Shaping a minibinder against serine acetyltransferase

The target is serine acetyltransferase from Enterococcus casseliflavus, or possibly one domain of it. The site is a helical surface that mixes hydrophobic, aromatic and positively charged side chains, and the binder is a helical protein of 63 residues. All structures and effects on binding described here are computed, not measured.

Target sequence: MILRNLFGKNLSDKYFLLLRHEEYYFNNNNKILEKVYNLRKSKLGVKIGFDFPKNVISSGVSTPHLGSRIISSNAKIGKNFRVYVDVQIGSKNEKAPVIGDNVYIGPGAKLYGDIYIADNIKIGANSVVNRSFTEVGITIAGVPAKKVKDKTPPHPNTTFI

Starting binder: SEEPKILLQHIVEVVTDEDVTYELFSKEEIQQLIKLLERFRASDIFTASQYANIDKAISILRQ

Folding the sequences together gives this model.
């Protein structure tokens, strides 16, 4: 008996594997196989609430629990990104956030516009982030978000791939 | 390796998906898919059911 499906981890791992194949074929100018993997990814994404565009998110992504994550194709996101449910990362005037490495985004947070989020920042639940935060490792929270804690250790990466 | 078998599975699932519209592939892209599936069919690495799925996918693409 295969136990991989017990915690929903198999579906999120399958989603990101499809995304990485889509990226591979896009980056190698294979439009037909890019479309094949995009269609497979998109169909699974509708079921589990994921919308991760190609060439936005770096390695080591962690998505505890299934459910909505909607990310602009104009965003750039570093390594070991940890993002909880009901997070939106949106554009304003065709510009979207640039997010560093090891960033944690709590459930319900909304990030918008031409903003930069430094490495190791933790973003509290239900926060609205509409400006840049350039200090590495701080915790930010609130509506609108502001610094609430000085530097914290990076979150552990729970992705096994 | 299993990589050609995994790719075949994804191609077959896209081609046979009733929710897929005609607007997704150009005439040239359809021919590229057919050529790829014909290379798979000529290989010696698939099961009988996988060869049947290749034939089904080619038949759909040629409509």
């Amino acid at each position: 008996m295969i136990l991989r499906n017990l915690f929903g981890k198999n579906l999120s791992d399958k989603y990101f594997l499809l995304l990485r194949h889509e990226e591979y074929y896009f980056n190698n100018n294979n439009k037909i196989l890019e479309k094949v993997y995009n269609l497979r990814k998109s169909k699974l994404g509708v079921k589990i609430g994921f919308d991760f565009p190609k060439n936005v998110i770096s390695s080591g992504v962690s998505t505890p629990h299934l459910g909505s994550r909607i990310i602009s194709s104009n965003a750039k996101i570093g390594k070991n990104f940890r993002v909880y449910v009901d997070v939106q990362i949106g554009s304003k005037n065709e510009k979207a956030p640039v997010i560093g490495d090891n960033v944690y985004i709590g459930p319900g947070a909304k990030l918008y516009g031409d903003i930069y989020i430094a490495d190791n920042i933790k973003i509290g639940a239900n926060s609205v982030v509409n400006r840049s935060f350039t200090e590495v490792g701080i915790t930010i929270a609130g509506v609108p978000a502001k610094k609430v804690k000085d530097k914290t250790p990076p979150h552990p990466n729970t992705t096994f791939i | 390796s299993e990589e050609p078998k995994i790719l075949l599975q994804h191609i077959v699932e896209v081609v046979t998906d009733e929710d897929v519209t005609y607007e997704l592939f150009s005439k040239e892209e359809i021919q590229q898919l057919i050529k790829l599936l014909e290379r798979f069919r000529a290989s010696d690495i698939f099961t009988a059911s996988q060869y049947a799925n290749i034939d089904k996918a080619i038949s759909i693409l040629r409509q």

Initially, the binder's first helix lies against target Leu33, Val36, Tyr37, Leu39 and Arg40. The following loop reaches target Lys35, Leu39 and Lys43, and the second helix meets target Ile32 and Lys35. Each step makes substitutions in the running best binder, which is kept unless the variant surpasses it.

The first step puts leucine in place of Asp17, and contact with the target is predicted to weaken. The aspartate lies against target Lys43 and forms a salt bridge with it, whereas uncharged leucine only grazes it. Losing the charge pair probably explains the decline.

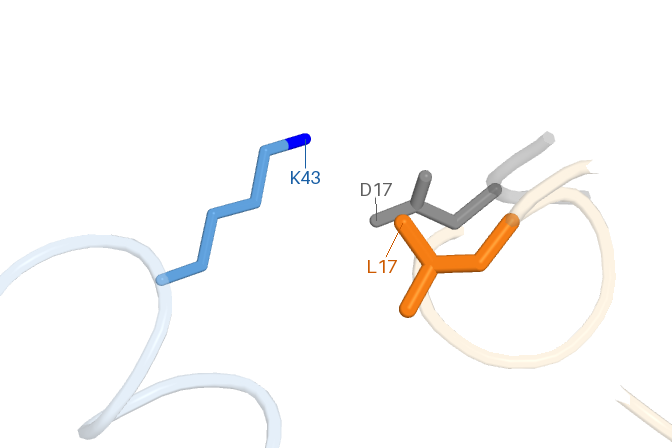
Leucine in place of binder Asp17 near target Lys43, with the old side chain gray, the new one orange and target residues blue. Here and below, any dashes link polar atoms that lie close in one sampled model; some don't hold up in repeat predictions, and the text doesn't count them.

Given alanine in place of Glu3, isoleucine in place of Leu24 and asparagine in place of Gln32, the variant is expected to fall short of the running best. Ile24 keeps the backbone hydrogen bond to target Lys35 and adds packing there, Asn32 settles against target Ile32, and position 3 stays unengaged. These contacts do not explain the loss.

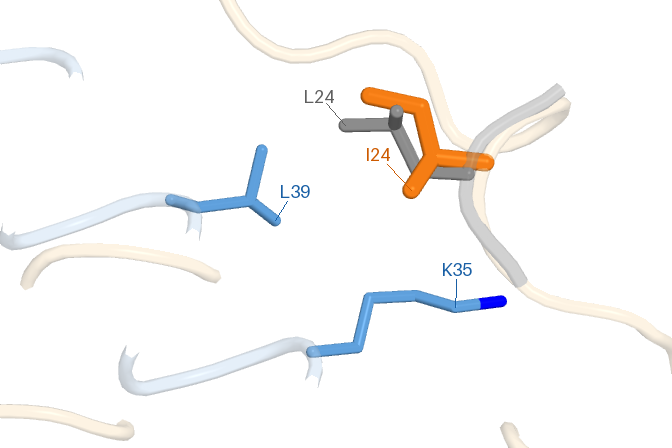
Isoleucine in place of binder Leu24, with target Lys35 and Leu39.

Bearing tyrosine in place of His10, the binder is predicted to bind much less strongly. Histidine rests against target Tyr37 and Arg40 and hydrogen-bonds to the arginine. With tyrosine, no reliable complex emerges, suggesting that the larger ring fits poorly between these neighbors.

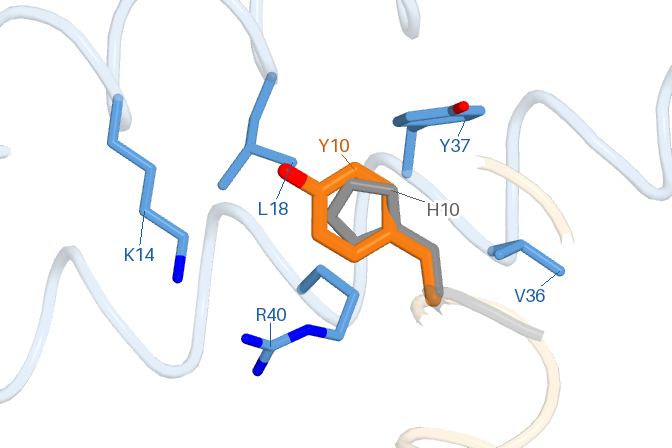
Tyrosine in place of binder His10, with target Leu18, Val36, Tyr37 and Arg40.

A variant with asparagine in place of His10, methionine in place of Leu24 and lysine in place of Ser59 is predicted to gain affinity. It becomes the running best. Asn10 hydrogen-bonds to both target Tyr37 and Arg40, as suits a compact amide that can donate and accept. Met24 keeps the backbone bond but leaves target Leu39, Lys59 makes no lasting contact, and binder Ile11 now meets target Leu33. The added hydrogen bond is a plausible cause, although no substitution is isolated.

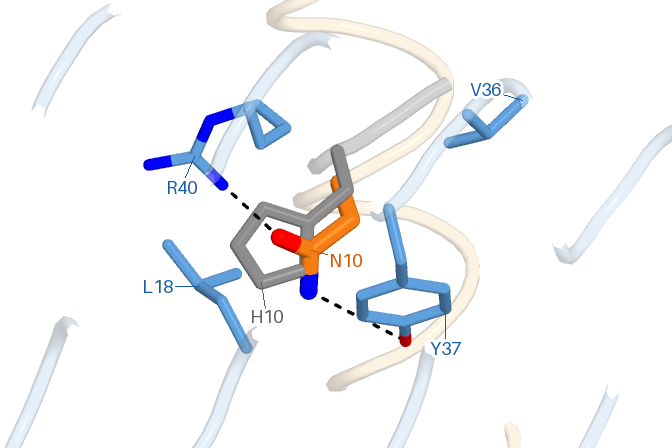
Asparagine in place of binder His10, with target Val36, Tyr37 and Arg40.

Combining isoleucine in place of Glu13, tyrosine in place of Asp17, asparagine in place of Asp19 and arginine in place of Glu29 is likely a major setback. The binder cannot be placed with confidence. The replaced acids faced target Arg40, Lys43 and Lys35, so the loss of charge complementarity is a reasonable explanation.

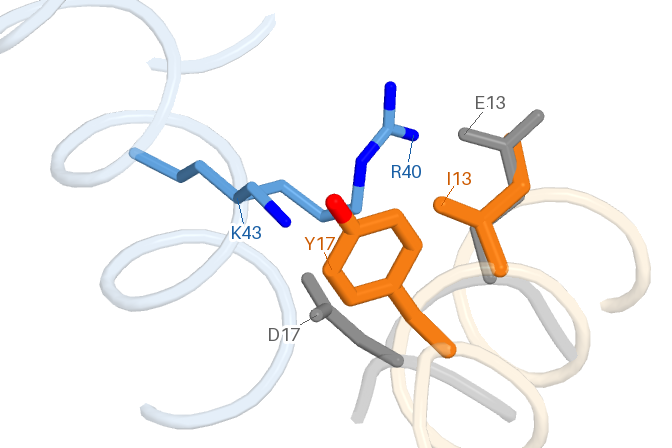
Tyrosine in place of binder Asp17 and isoleucine in place of Glu13, overlaid on the earlier pose with target Arg40 and Lys43.

With phenylalanine in place of Val14, leucine in place of Phe25, lysine in place of Arg41 and histidine in place of Lys56, modelled contact should weaken. Phe14 reaches the same target residues as valine: Val36, Leu39 and Arg40. Leu25 retains target Lys35 but loses Ile32 and Leu39, which may leave that hydrophobic patch poorly covered. Positions 41 and 56 remain out of contact.

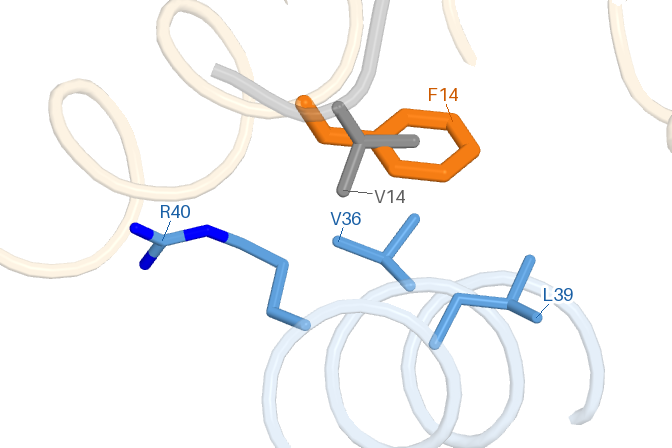
Phenylalanine in place of binder Val14, with target Val36, Leu39 and Arg40.

Given phenylalanine in place of Asn10, tyrosine in place of Asp17 and valine in place of Leu36, the variant is expected to fall far behind. Its placement is uncertain. Phenylalanine cannot supply asparagine's hydrogen bonds, and tyrosine cannot form the salt bridge to target Lys43; either could matter. Binder Leu36 had only brushed target Leu33.

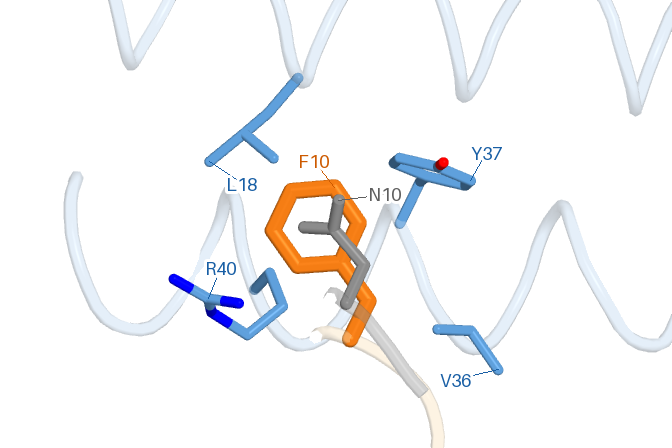
Phenylalanine in place of binder Asn10, with target Val36, Tyr37 and Arg40.

Bearing asparagine in place of Asp17, glutamine in place of Met24 and arginine in place of Glu29, the binder is predicted to bind far more weakly. No dependable pose results. The acids that paired with target Lys43 and Lys35 are gone, and Arg29 may be repelled by the latter lysine.

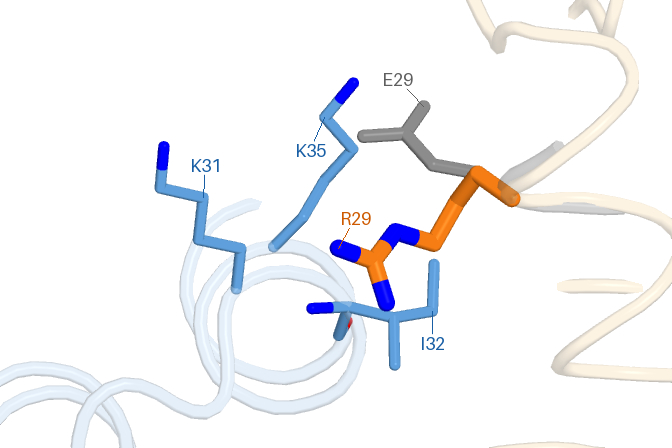
Arginine in place of binder Glu29, overlaid on the earlier pose with target Lys31, Ile32 and Lys35.

The variant with isoleucine in place of Leu7 is predicted to gain affinity, and it is carried forward. Leucine touches target Leu33 and Tyr37, isoleucine only Leu33. Elsewhere, however, binder Asn10, Ile11 and Asp19 gain packing against target Arg40, Val36 and Lys43, respectively. Branching closer to the backbone may let the whole helix seat better.

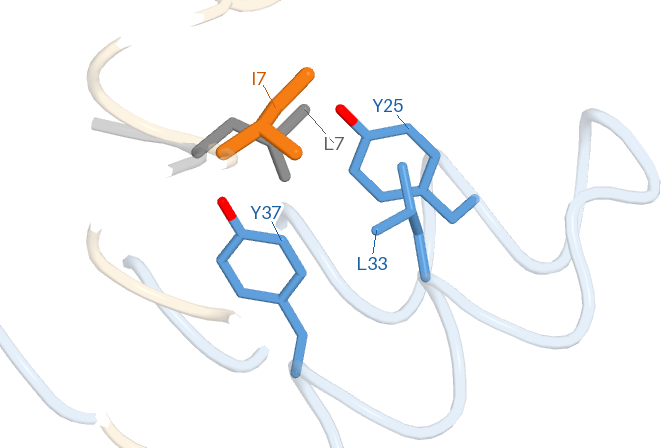
Isoleucine in place of binder Leu7, with target Tyr25, Leu33 and Tyr37.

Glutamate in place of the binder's own Lys35 is likely a wash, so the running best stands. Neither side chain touches the target steadily, which probably makes the charge reversal tolerable. Binder Gln32 loses contact with target Ile32 at little apparent cost.

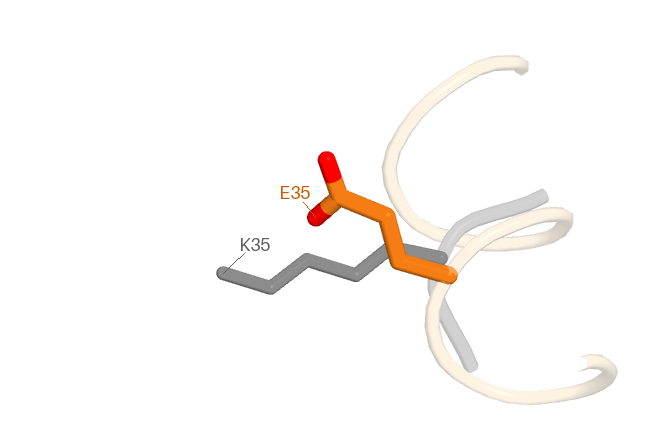
Glutamate in place of binder Lys35, with no target residue near enough to draw.

When phenylalanine replaces Asn10, arginine replaces Glu13, leucine replaces Glu29 and lysine replaces binder Leu33, predicted contact weakens sharply. The complex has no trustworthy arrangement. The substitutions remove the hydrogen-bonding amide and the acid paired with target Lys35, while putting positive charges where the binder met target Arg40 and Ile32. Their separate costs are unknown.

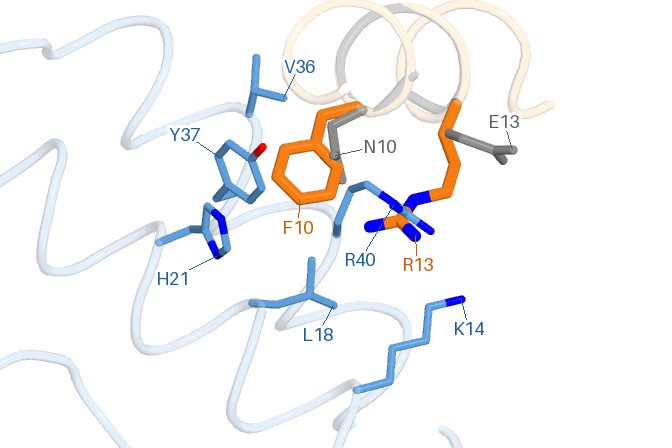
Phenylalanine in place of binder Asn10 and arginine in place of Glu13, overlaid on the earlier pose with target Tyr37 and Arg40.

Given leucine in place of Ile7, leucine in place of Met24, lysine in place of Arg39 and glutamate in place of Ala48, the variant is expected to trail the running best. The substituted positions keep their contacts or remain unengaged. Yet binder Ile11, Gln32 and Leu36 lose their packing against target Val36, Ile32 and Leu33, respectively. This is consistent with isoleucine at position 7 helping its neighbors fit.

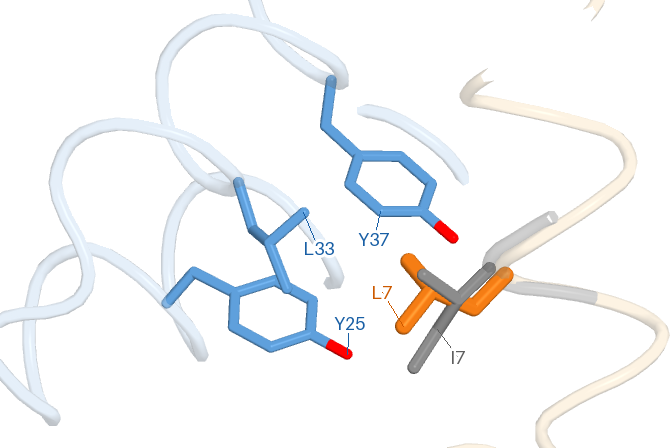
Leucine in place of binder Ile7, with target Tyr25, Leu33 and Tyr37.

Bearing glutamate in place of Val20, serine in place of Met24, methionine in place of Phe25 and glutamate in place of Lys56, the binder is predicted to bind more strongly. All four substitutions are retained. Flexible Met25 covers target Lys35 and Leu39 as phenylalanine did. Ser24 gives up the backbone hydrogen bond and merely skims target Leu39, which binder Thr21 now engages. Binder Ile11, Val14 and Asp17 lose some packing, and neither new glutamate makes steady contact. A more negative binder may suit this basic site, but the contacts alone do not explain the gain.

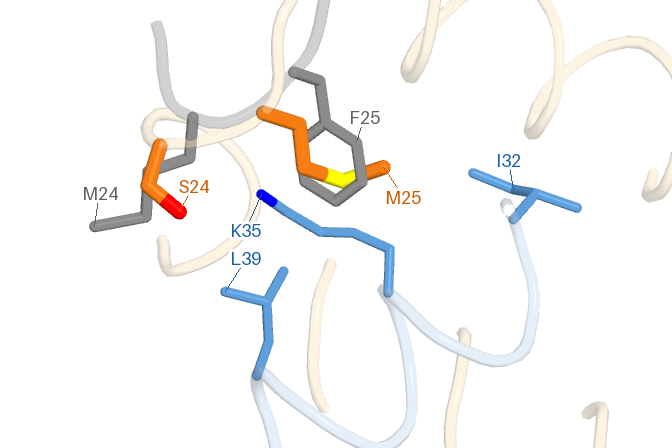
Methionine in place of binder Phe25 and serine in place of Met24, with target Ile32, Lys35 and Leu39.

A variant with proline in place of Glu3, aspartate in place of Glu13, phenylalanine in place of Val14 and asparagine in place of Asp19 is predicted to lose much affinity. Pro3 lacks the hydrogen bond that glutamate now makes to target Tyr25, the shorter Asp13 hardly reaches target Arg40, and Asn19 forfeits the salt bridge to target Lys43. Phe14 adds contact with target Val36, binder Ile11 shifts from Val36 to target Leu33, and binder Glu2 hydrogen-bonds to target His21 and Tyr25. These gains apparently fail to compensate.

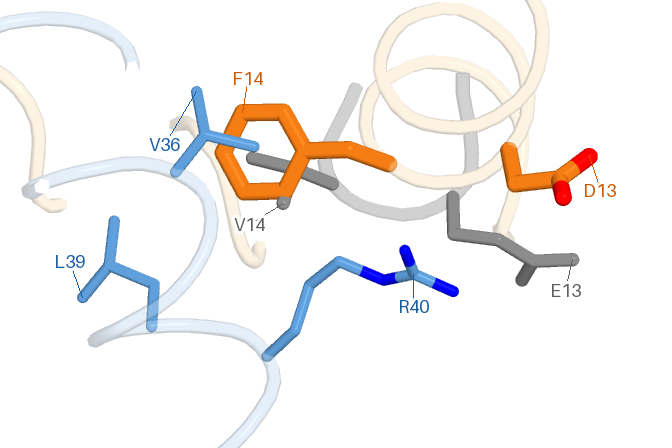
Phenylalanine in place of binder Val14 and aspartate in place of Glu13, with target Val36, Leu39 and Arg40.

Combining leucine in place of Ile11, lysine in place of Glu13, leucine in place of Met25 and isoleucine in place of Leu36 is likely a setback. The binder adopts a different pose. Leu11 still meets target Val36, and Lys13 stays against target Arg40 while gaining a backbone hydrogen bond with target Lys43. Leu25 disengages, and Ile36 trades target Leu33 for a glancing contact with Leu39. The shift makes blame hard to assign.

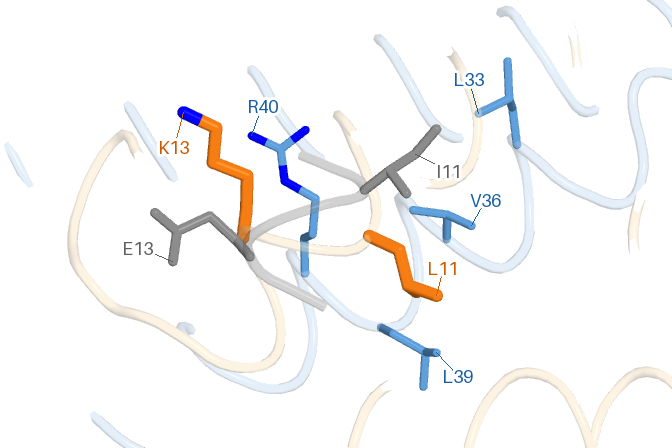
Lysine in place of binder Glu13 and leucine in place of Ile11, with target Leu33, Val36, Leu39 and Arg40.

With glutamine in place of each of Glu3, Glu13 and Met25, and isoleucine in place of Thr21, modelled contact should weaken greatly. No convincing pose is found. Negative charge disappears beside target Tyr25 and Arg40, and both altered loop residues had rested on target Leu39. A polar amide at position 25 may suit that greasy surface poorly.

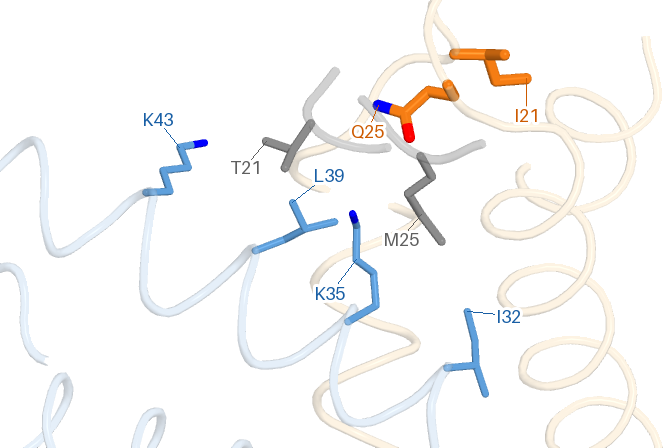
Isoleucine in place of binder Thr21 and glutamine in place of Met25, overlaid on the earlier pose with target Lys35 and Leu39.

Given arginine in place of both Glu13 and Met25, and threonine in place of Glu29, the variant is expected to fall far short. Again the binder's position is unresolved. Positive charges replace residues facing target Arg40 and Lys35, and the acid paired with Lys35 is removed, so repulsion is a plausible cause.

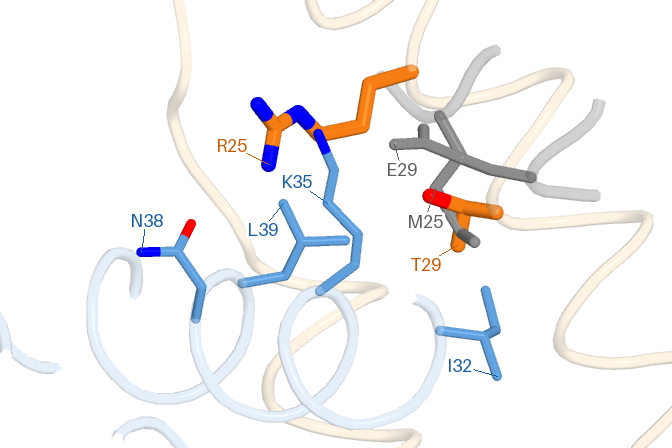
Arginine in place of binder Met25 and threonine in place of Glu29, overlaid on the earlier pose with target Ile32, Lys35 and Leu39.

The best design overall carries Ile7, Asn10, Glu20, Ser24, Met25, Glu56 and Lys59. It is predicted to bind far better than the starting binder, with a confidently modelled interface.

Final binder: SEEPKIILQNIVEVVTDEDETYESMSKEEIQQLIKLLERFRASDIFTASQYANIDEAIKILRQ

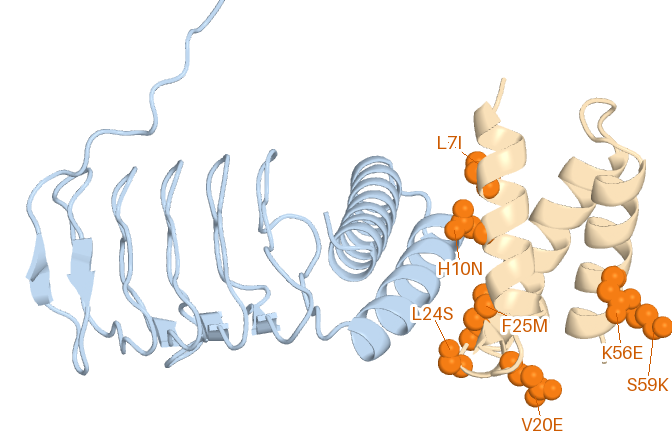
The final complex, with the target pale blue, the binder pale orange and side chains that differ from the start as orange spheres.

The predictions favor a binder that covers this target's hydrophobic patch and answers its positive charges with acids. Binder Asp17 and Asp19 pair with target Lys43, Glu29 pairs with target Lys35, and Glu13 lies against target Arg40. Position 10 favors a compact polar side chain, with asparagine hydrogen-bonding to target Tyr37 and Arg40, while binder Glu3 bonds to target Tyr25.

For packing, the predictions favor isoleucine at position 7 against target Leu33, accompanied by binder Ile11 on target Val36, Val14 and Thr21 on target Leu39, and Met25 across target Lys35 and Leu39. Binder Gln32 and Leu33 cover target Ile32, and binder Leu36 meets target Leu33. The clearest things to avoid are tyrosine at position 10 and leucine at position 17. Evidence from combined substitutions also argues against phenylalanine at 10 or 14, leucine or polar residues at 25, and removing or reversing the charges that face the target's lysines and arginine.